# Side-chain substitutions in a minibinder against spore coat protein SA

Target, spore coat protein SA from an unclassified Arsenophonus: MCYIGGLTKIRGINEIVEAMEYVKQPTQLVLAGEFSEQIFKKTVTEKPAWDPVIEKGWLDRKGVSSVLSDSIAGLVTLHPIINYFDALPIKMFEYMGAGIPVIASNFPLWKTIIERNSCGICVDLLDPKEIAESINFIISNPEKAELMGRHGQQAVKEKYNWDIEEKKLLNFYLSVINR

Starting binder: RERLKRKAKRIFEKEMRKAKRAYRNFSRAMKQAESPEGIANFKRQERNYERALREFYREMSKMAREIDAA

The two are predicted to dock like this:
């Protein structure tokens, strides 16, 4: 499991760490990013559920790529009450491009993208047990997880990749002038 | 005949630039969509990008019909 980004309260780091208590099989949670508040860092790192957590700190693009290649899924989470965002975080597309399932907060826009592409699972961030159920599902269903990862990668290639779209447009133009 | 192909090339270049610009705006809006205003802009830029793609195919299909009729 991985989370890539700032390690803040609003991004649900407390809840995803708590979820590790309910994960049924040994697995690690890799956090690639930095805490911005020391009080919050202390609160989270002193939890018993912190034991399976691996803190990588800030990583460059090569380090992020390595974490993604070693991860069974990626987490993208945001609290709905503080700074309500119906935004698509860039990390959702990074997990999809890496070919791993996305576990995301259940905001309407985020849920639409994930369900449209069948590339992950939406959860209530306020319920650590629901987060853990999603992790347990992925661990227990490696073929479905691989399929979700392929769906995400395909979606990035087809809709969210200009190089691919540019080729489609060029090929259509060539078909017009060769008539 | 060759005049129609040159016209098609000019239209292609124009519509391609429009589509690339719309994609860039859409890509930037995705990175910045964290507020209600940002989310509204993301949805608008997605629609703009989709419209630019549809217009590309519309204009190129029009050129195909003109070439076929020549």
């Amino acid at each position: 499991m991985c989370y890539i980004g700032g390690l803040t309260k609003i991004r649900g780091i407390n809840e995803i760490v708590e979820a590790m208590e309910y994960v049924k099989q040994p697995t690690q949670l890799v956090l690639a990013g930095e805490f911005s508040e020391q009080i919050f860092k202390k609160t989270v790192t002193e939890k018993p559920a912190w034991d399976p957590v691996i803190e990588k700190g800030w990583l460059d693009r090569k380090g992020v790529s390595s974490v993604l290649s070693d991860s069974i899924a990626g987490l993208v989470t945001l609290h709905p009450i503080i700074n309500y965002f119906d935004a698509l975080p860039i990390k959702m597309f990074e997990y999809m491009g890496a070919g791993i399932p996305v576990i995301a907060s259940n905001f309407p826009l985020w849920k639409t993208i994930i369900e449209r592409n069948s590339c992950g699972i939406c959860v209530d961030l306020l319920d650590p047990k629901e987060i853990a159920e999603s992790i347990n599902f992925i661990i227990s269903n490696p073929e479905k997880a691989e399929l979700m990862g392929r769906h995400g990668q395909q979606a990035v290639k087809e809709k969210y990749n200009w190089d691919i779209e540019e080729k489609k447009l060029l090929n259509f133009y060539l078909s017009v002038i060769n008539r | 005949r060759e005049r129609l192909k040159r016209k098609a090339k000019r239209i292609f270049e124009k519509e391609m630039r429009k589509a690339k610009r719309a994609y860039r705006n859409f890509s930037r809006a995705m990175k910045q969509a964290e507020s209600p205003e940002g989310i509204a802009n993301f949805k608008r830029q997605e629609r703009n990008y989709e419209r630019a793609l549809r217009e590309f195919y519309r204009e190129m299909s029009k050129m195909a019909r003109e070439i076929d009729a020549a």

The binder's two helices, joined by a loop, lay across a largely helical site. The target offered a hydrophobic stretch from Trp162 to Val176, a patch around Leu109, and the basic residues Arg116, Lys159 and Arg179. All structures and binding effects described here were computed, not measured.

## 1. Ala64 to Lys, Asp68 to Glu

In the starting binder, the initial working design, Ala64 rested on target Val176 and Arg179, and Asp68 formed a salt bridge with that arginine. The variant was classified as roughly neutral for predicted affinity and was not kept. Lys64 retained Val176 while Glu68 only grazed Arg179, suggesting that the bridge mattered little here.

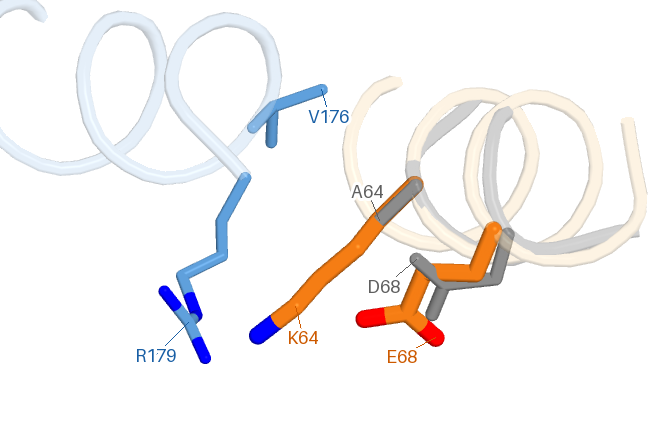
Ala64 to Lys and Asp68 to Glu (old side chains gray, new orange) beside target Val176 and Arg179 (blue). In every panel, a dashed line is a polar contact in that particular model; the discussion ignores those that don't recur across predictions.

## 2. Lys5 to Ala, Lys20 to Tyr, Glu34 to Thr

Lys20 lay against target Trp162, while Lys5 brushed target Ile177 and Glu34 brushed Tyr84 and Ala87. Against the working design, the variant was predicted to tie, approximately, and was set aside. Ala5 made no stable contact, Tyr20 kept Trp162, and Thr34 met target Phe85, apparently an even exchange.

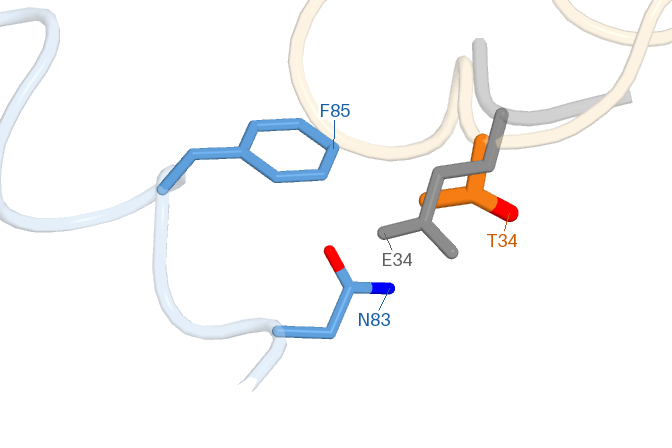
Glu34 to Thr, with target Asn83 and Phe85.

## 3. Tyr49 to Glu, Phe56 to Ile

Tyr49 contacted target Trp162, and Phe56 covered target Leu169 and Phe172. The substitutions were predicted to make binding worse and were dropped. The complex could not be modelled reliably, so the new contacts were unknown. Loss of aromatic packing was a plausible cause.

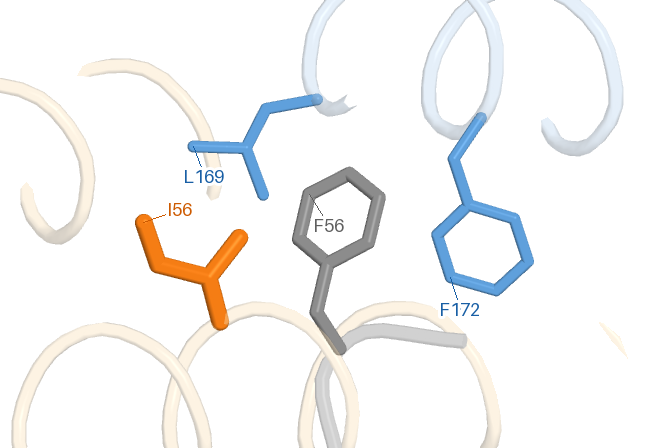
Phe56 to Ile, with target Leu169 and Phe172.

## 4. Phe12 to Leu, Phe42 to Ser, Ile67 to Met

On the target, Phe12 touched Leu170 and Tyr173, Phe42 touched Leu109, and Ile67 touched Val176. Following these substitutions, the binder was expected to hold about as tightly as the working design, which stayed. Leu12 preserved its predecessor's contacts, Ser42 disengaged, and Met67 moved to target Ile177. New packing between binder Met16 and target Leu170 may have offset the loss.

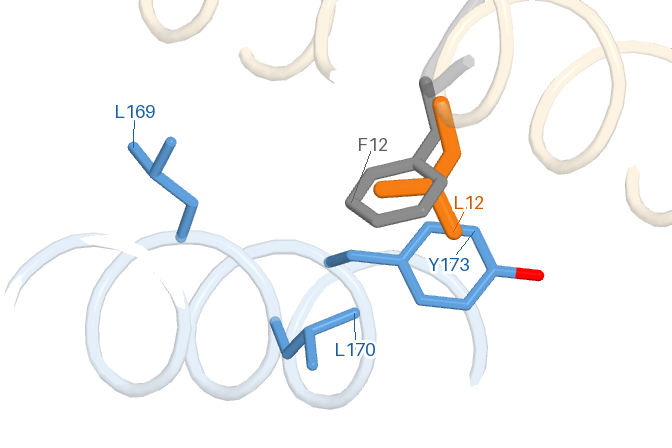
Phe12 to Leu, with target Leu169, Leu170 and Tyr173.

## 5. Ser35 to Phe, Phe56 to Glu

Ser35, in the loop, had no stable partner, whereas Phe56 sat on target Leu169 and Phe172. With these substitutions, the modelled complex seemed more loosely bound, and neither was kept. Phe35 skimmed target Arg11 and Tyr84, and Glu56 kept only Leu169. The binder shifted, breaking the salt bridge from its Glu46 to target Lys159. A carboxylate probably suited the hydrophobic surface poorly.

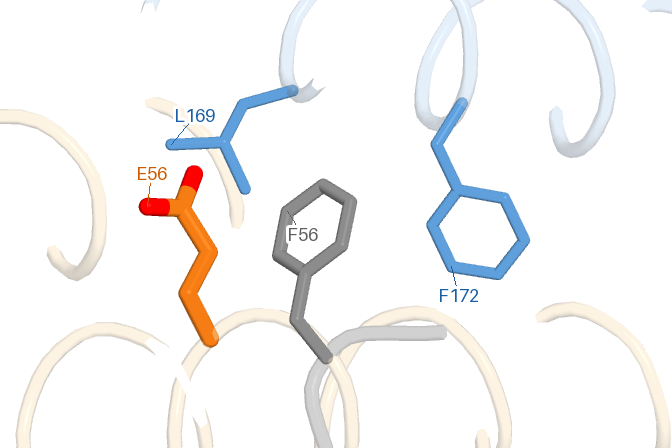
Phe56 to Glu, with target Leu169 and Phe172.

## 6. Tyr23 to His, Glu34 to Phe, Lys43 to Ile

Tyr23 leaned on target Trp162, Glu34 grazed target Tyr84 and Ala87, and Lys43 had no lasting contact. The variant was predicted to be affinity-enhancing and became the working design.

His23 kept Trp162 and added a hydrogen bond to the target's Lys159 backbone. Phe34 settled on Ala87, and Ile43 on target Thr112 and Arg116, while binder Met30 and Ile39 reached target Leu109. Both the hydrogen bond and the wider nonpolar coverage may have helped, but their contributions were not separated.

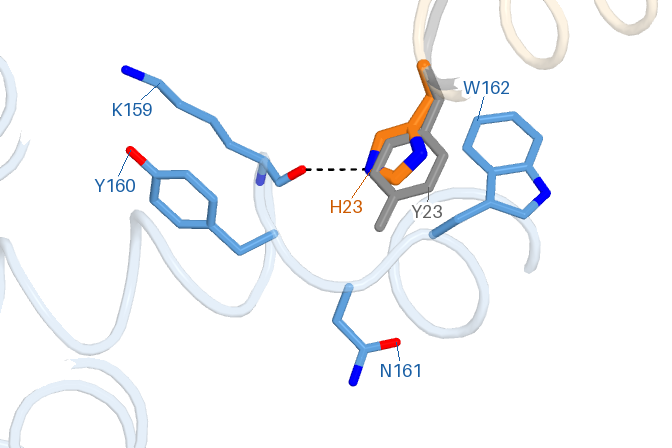
Tyr23 to His, with target Lys159, Tyr160 and Trp162.

## 7. His23 to Phe, Ile43 to Glu

His23 engaged the target's Lys159 backbone and Trp162, and Ile43 its Thr112 and Arg116. Against the working design, the variant lost on predicted binding and was discarded. Phe23 touched target Tyr160 and Trp162, but its ring could not form the hydrogen bond. Glu43 found no stable partner, despite the nearby arginine. Either loss could have explained the result.

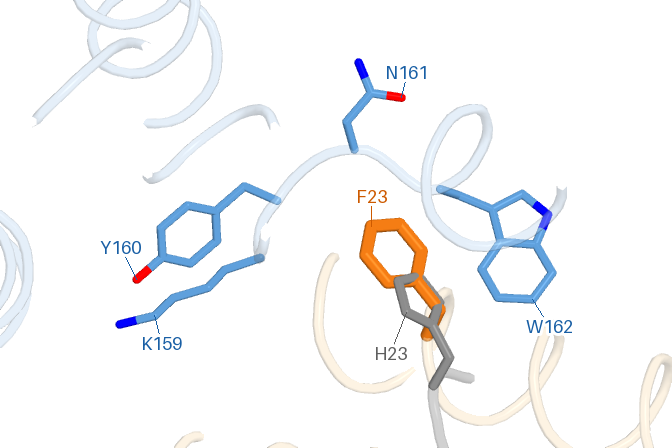
His23 to Phe, with target Lys159, Tyr160 and Trp162.

## 8. Phe56 to Val, Met60 to Arg

Phe56 contacted target Leu169 and Phe172, and Met60 contacted target Phe172 and Tyr173. The pair made computed binding worse and was not adopted. Val56 reached only Leu169, and Arg60 lay along target Phe172 and Val176. A smaller side chain and a charged one probably covered this nonpolar stretch less well.

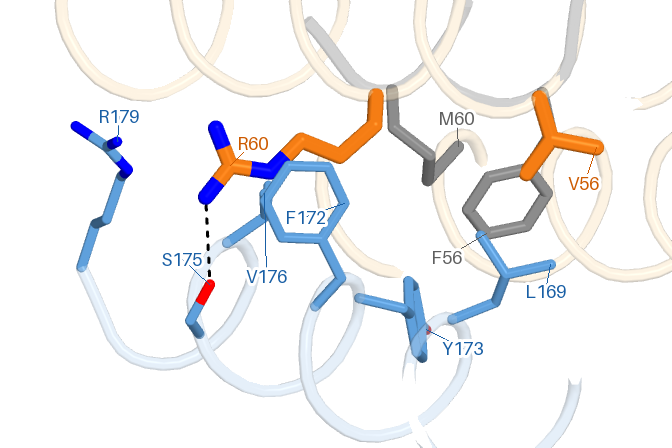
Phe56 to Val and Met60 to Arg, with target Leu169, Phe172, Tyr173 and Val176.

## 9. Phe42 to Asn, Ser61 to Asp

Phe42 now nestled among target Leu109, Thr112 and Ile113, while Ser61 scarcely reached target Phe172. Following the substitutions, the binder was expected to hold far less tightly, and the working design stood. Asn42 only brushed Leu109, and Asp61 remained marginal. Losing the ring was the likelier cause. Serine had been tolerated in variant 4, but with different accompanying substitutions and when Phe42 touched only Leu109.

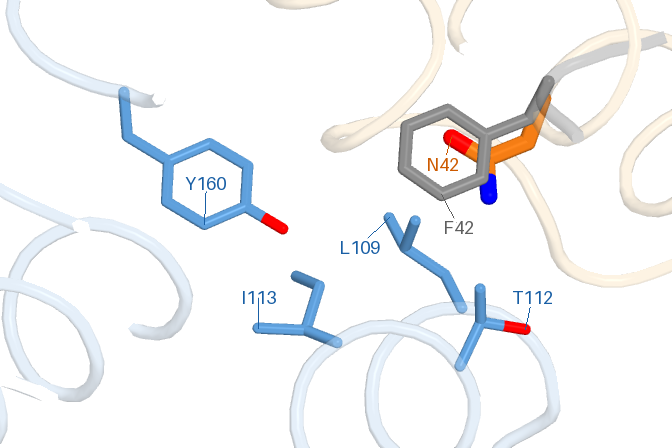
Phe42 to Asn, with target Leu109, Thr112 and Ile113.

## 10. Phe12 to Leu, Ser27 to Asp

Phe12 rested on target Leu170 and Tyr173, and Ser27 had no persistent contact. With these substitutions, the modelled complex seemed more tightly bound, and both were carried forward. Leu12 kept the same partners, and Asp27 gained none. Binder Met16 and Glu46 added packing against target Leu170 and Lys159, respectively. The smaller leucine may have made room for Met16, as in variant 4, although that variant brought no net gain.

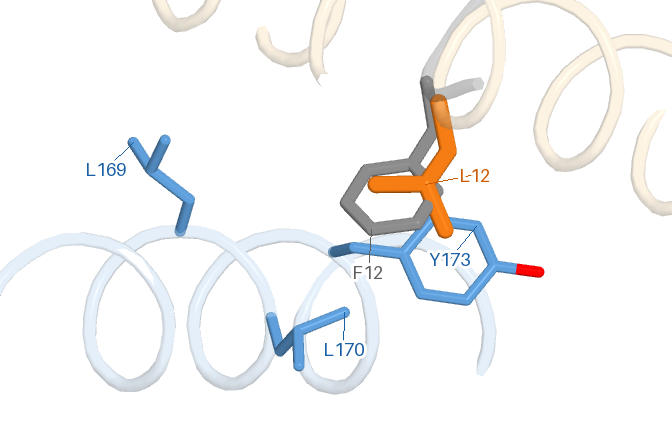
Phe12 to Leu, with target Leu169, Leu170 and Tyr173.

## 11. Phe34 to Ile, Asp68 to Asn

Phe34 by now lay on target Tyr84, and Asp68 paired with target Arg179. The prediction classed the variant as affinity-reducing, and it was dropped. Ile34 switched to target Phe85, and the uncharged Asn68 lost the salt bridge. Since variant 1 had tolerated losing that bridge, the missing aromatic contact was perhaps more important.

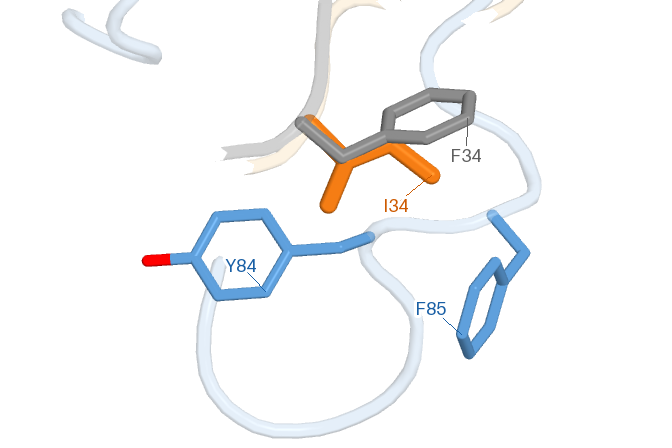
Phe34 to Ile, with target Tyr84 and Phe85.

## 12. Leu12 to Lys, Arg47 to Ser, Tyr57 to Phe

Leu12 touched target Leu170 and Tyr173, Arg47 sat near the similarly charged target Arg116, and Tyr57 touched target Leu169 and Phe172. Against the working design, the variant was predicted to lose by a wide margin and was discarded. No dependable binding geometry emerged. Placing lysine on a hydrophobic surface may have outweighed any relief of repulsion, though removing the tyrosine hydroxyl could also have contributed.

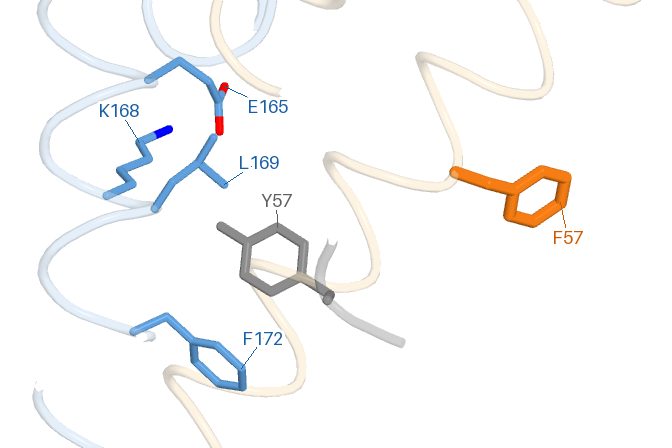
Tyr57 to Phe, with target Glu165, Lys168, Leu169 and Phe172.

## 13. Phe34 to Gly, Ile43 to Leu

Phe34 contacted target Tyr84, and Ile43 spanned target Thr112 and Arg116. The substitutions were predicted to make binding far worse and were not kept. Gly34 hardly reached Tyr84, Leu43 retained only Thr112, and binder Met30, Phe42 and Glu46 each lost some packing. A more flexible, ringless loop and altered branching at position 43 may together have loosened this region.

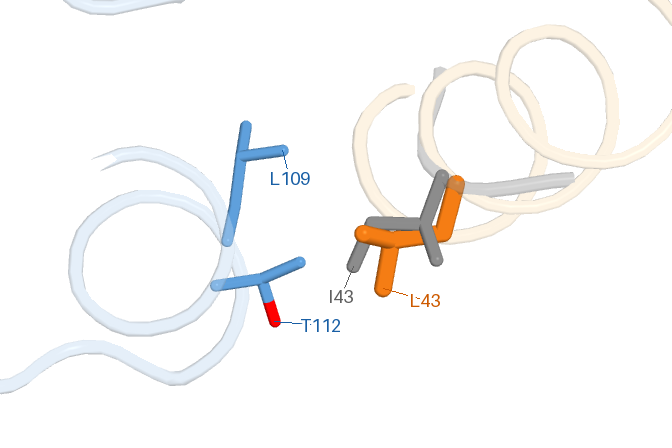
Ile43 to Leu, with target Leu109 and Thr112.

## 14. Ile11 to Val, Ala40 to Lys

Neither Ile11 nor Ala40 touched the target consistently. Following the substitutions, the binder was expected to hold more tightly, and it became the working design. The new side chains also lacked stable contacts, leaving the gain without a direct explanation. Elsewhere, binder Lys5 hydrogen-bonded to the target's Arg179 backbone, Lys9 met target Tyr173, and Leu12 traded target Leu170 for Val176, while Met16 left target Trp162 and Glu166.

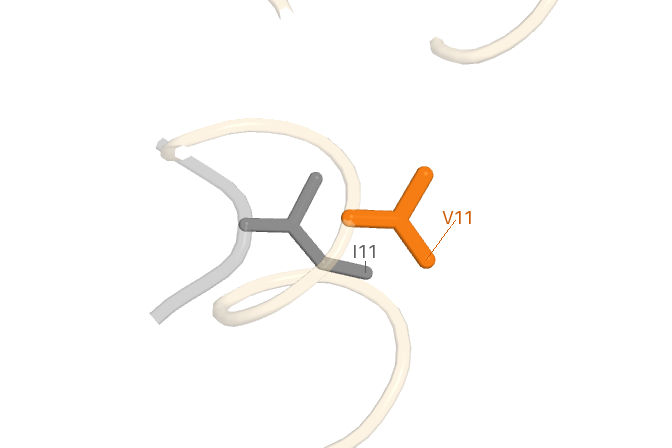
Ile11 to Val, with no target residue near enough to draw.

## 15. His23 to Phe, Asp68 to Glu

His23 engaged the target's Lys159 backbone and Trp162, while Asp68 both lay against and ion-paired with target Arg179. With these substitutions, the modelled complex seemed far more loosely bound, and neither was adopted. Glu68 kept the salt bridge but not the packing, and the contacts gained in variant 14 disappeared. Phe23 touched target Tyr160 and Trp162 without the hydrogen bond, a loss shared with variant 7 and therefore a likely cause.

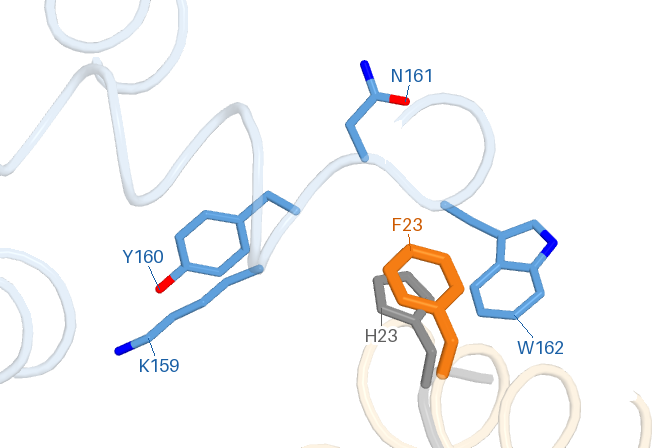
His23 to Phe, with target Lys159, Tyr160 and Trp162.

## The resulting design and the target's preferences

Variant 14 was the best overall, with a confidently modelled interface and far better predicted binding than the start. It carried Val11, Leu12, His23, Asp27, Phe34, Lys40 and Ile43.

Final binder: RERLKRKAKRVLEKEMRKAKRAHRNFDRAMKQAFSPEGIKNFIRQERNYERALREFYREMSKMAREIDAA

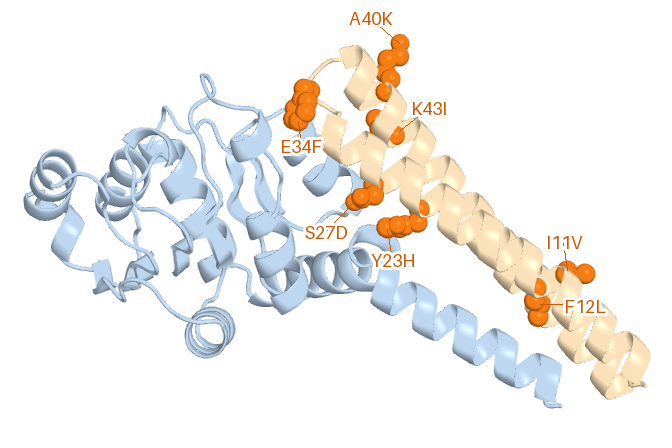
The final complex, with the target pale blue, the binder pale orange and the substituted side chains as orange spheres.

The predictions favored hydrophobic binder residues along the target's Leu169 to Val176 stretch: Leu12, Met16, Phe56, Tyr57 and Met60. They also favored a ring capable of hydrogen bonding to the target's Lys159 backbone, supplied by His23. Near the binder's loop, they favored aromatic Phe34 against target Tyr84, with bulky Phe42 and branched Ile43 covering the target helix from Leu109 to Arg116.

The predictions disfavored variants that placed charge at binder positions 12, 49, 56 or 60, glutamate at 43 or phenylalanine at 23, or that removed well-packed rings at 34, 42 or 56. Because every variant combined substitutions, these preferences for individual positions remained inferences.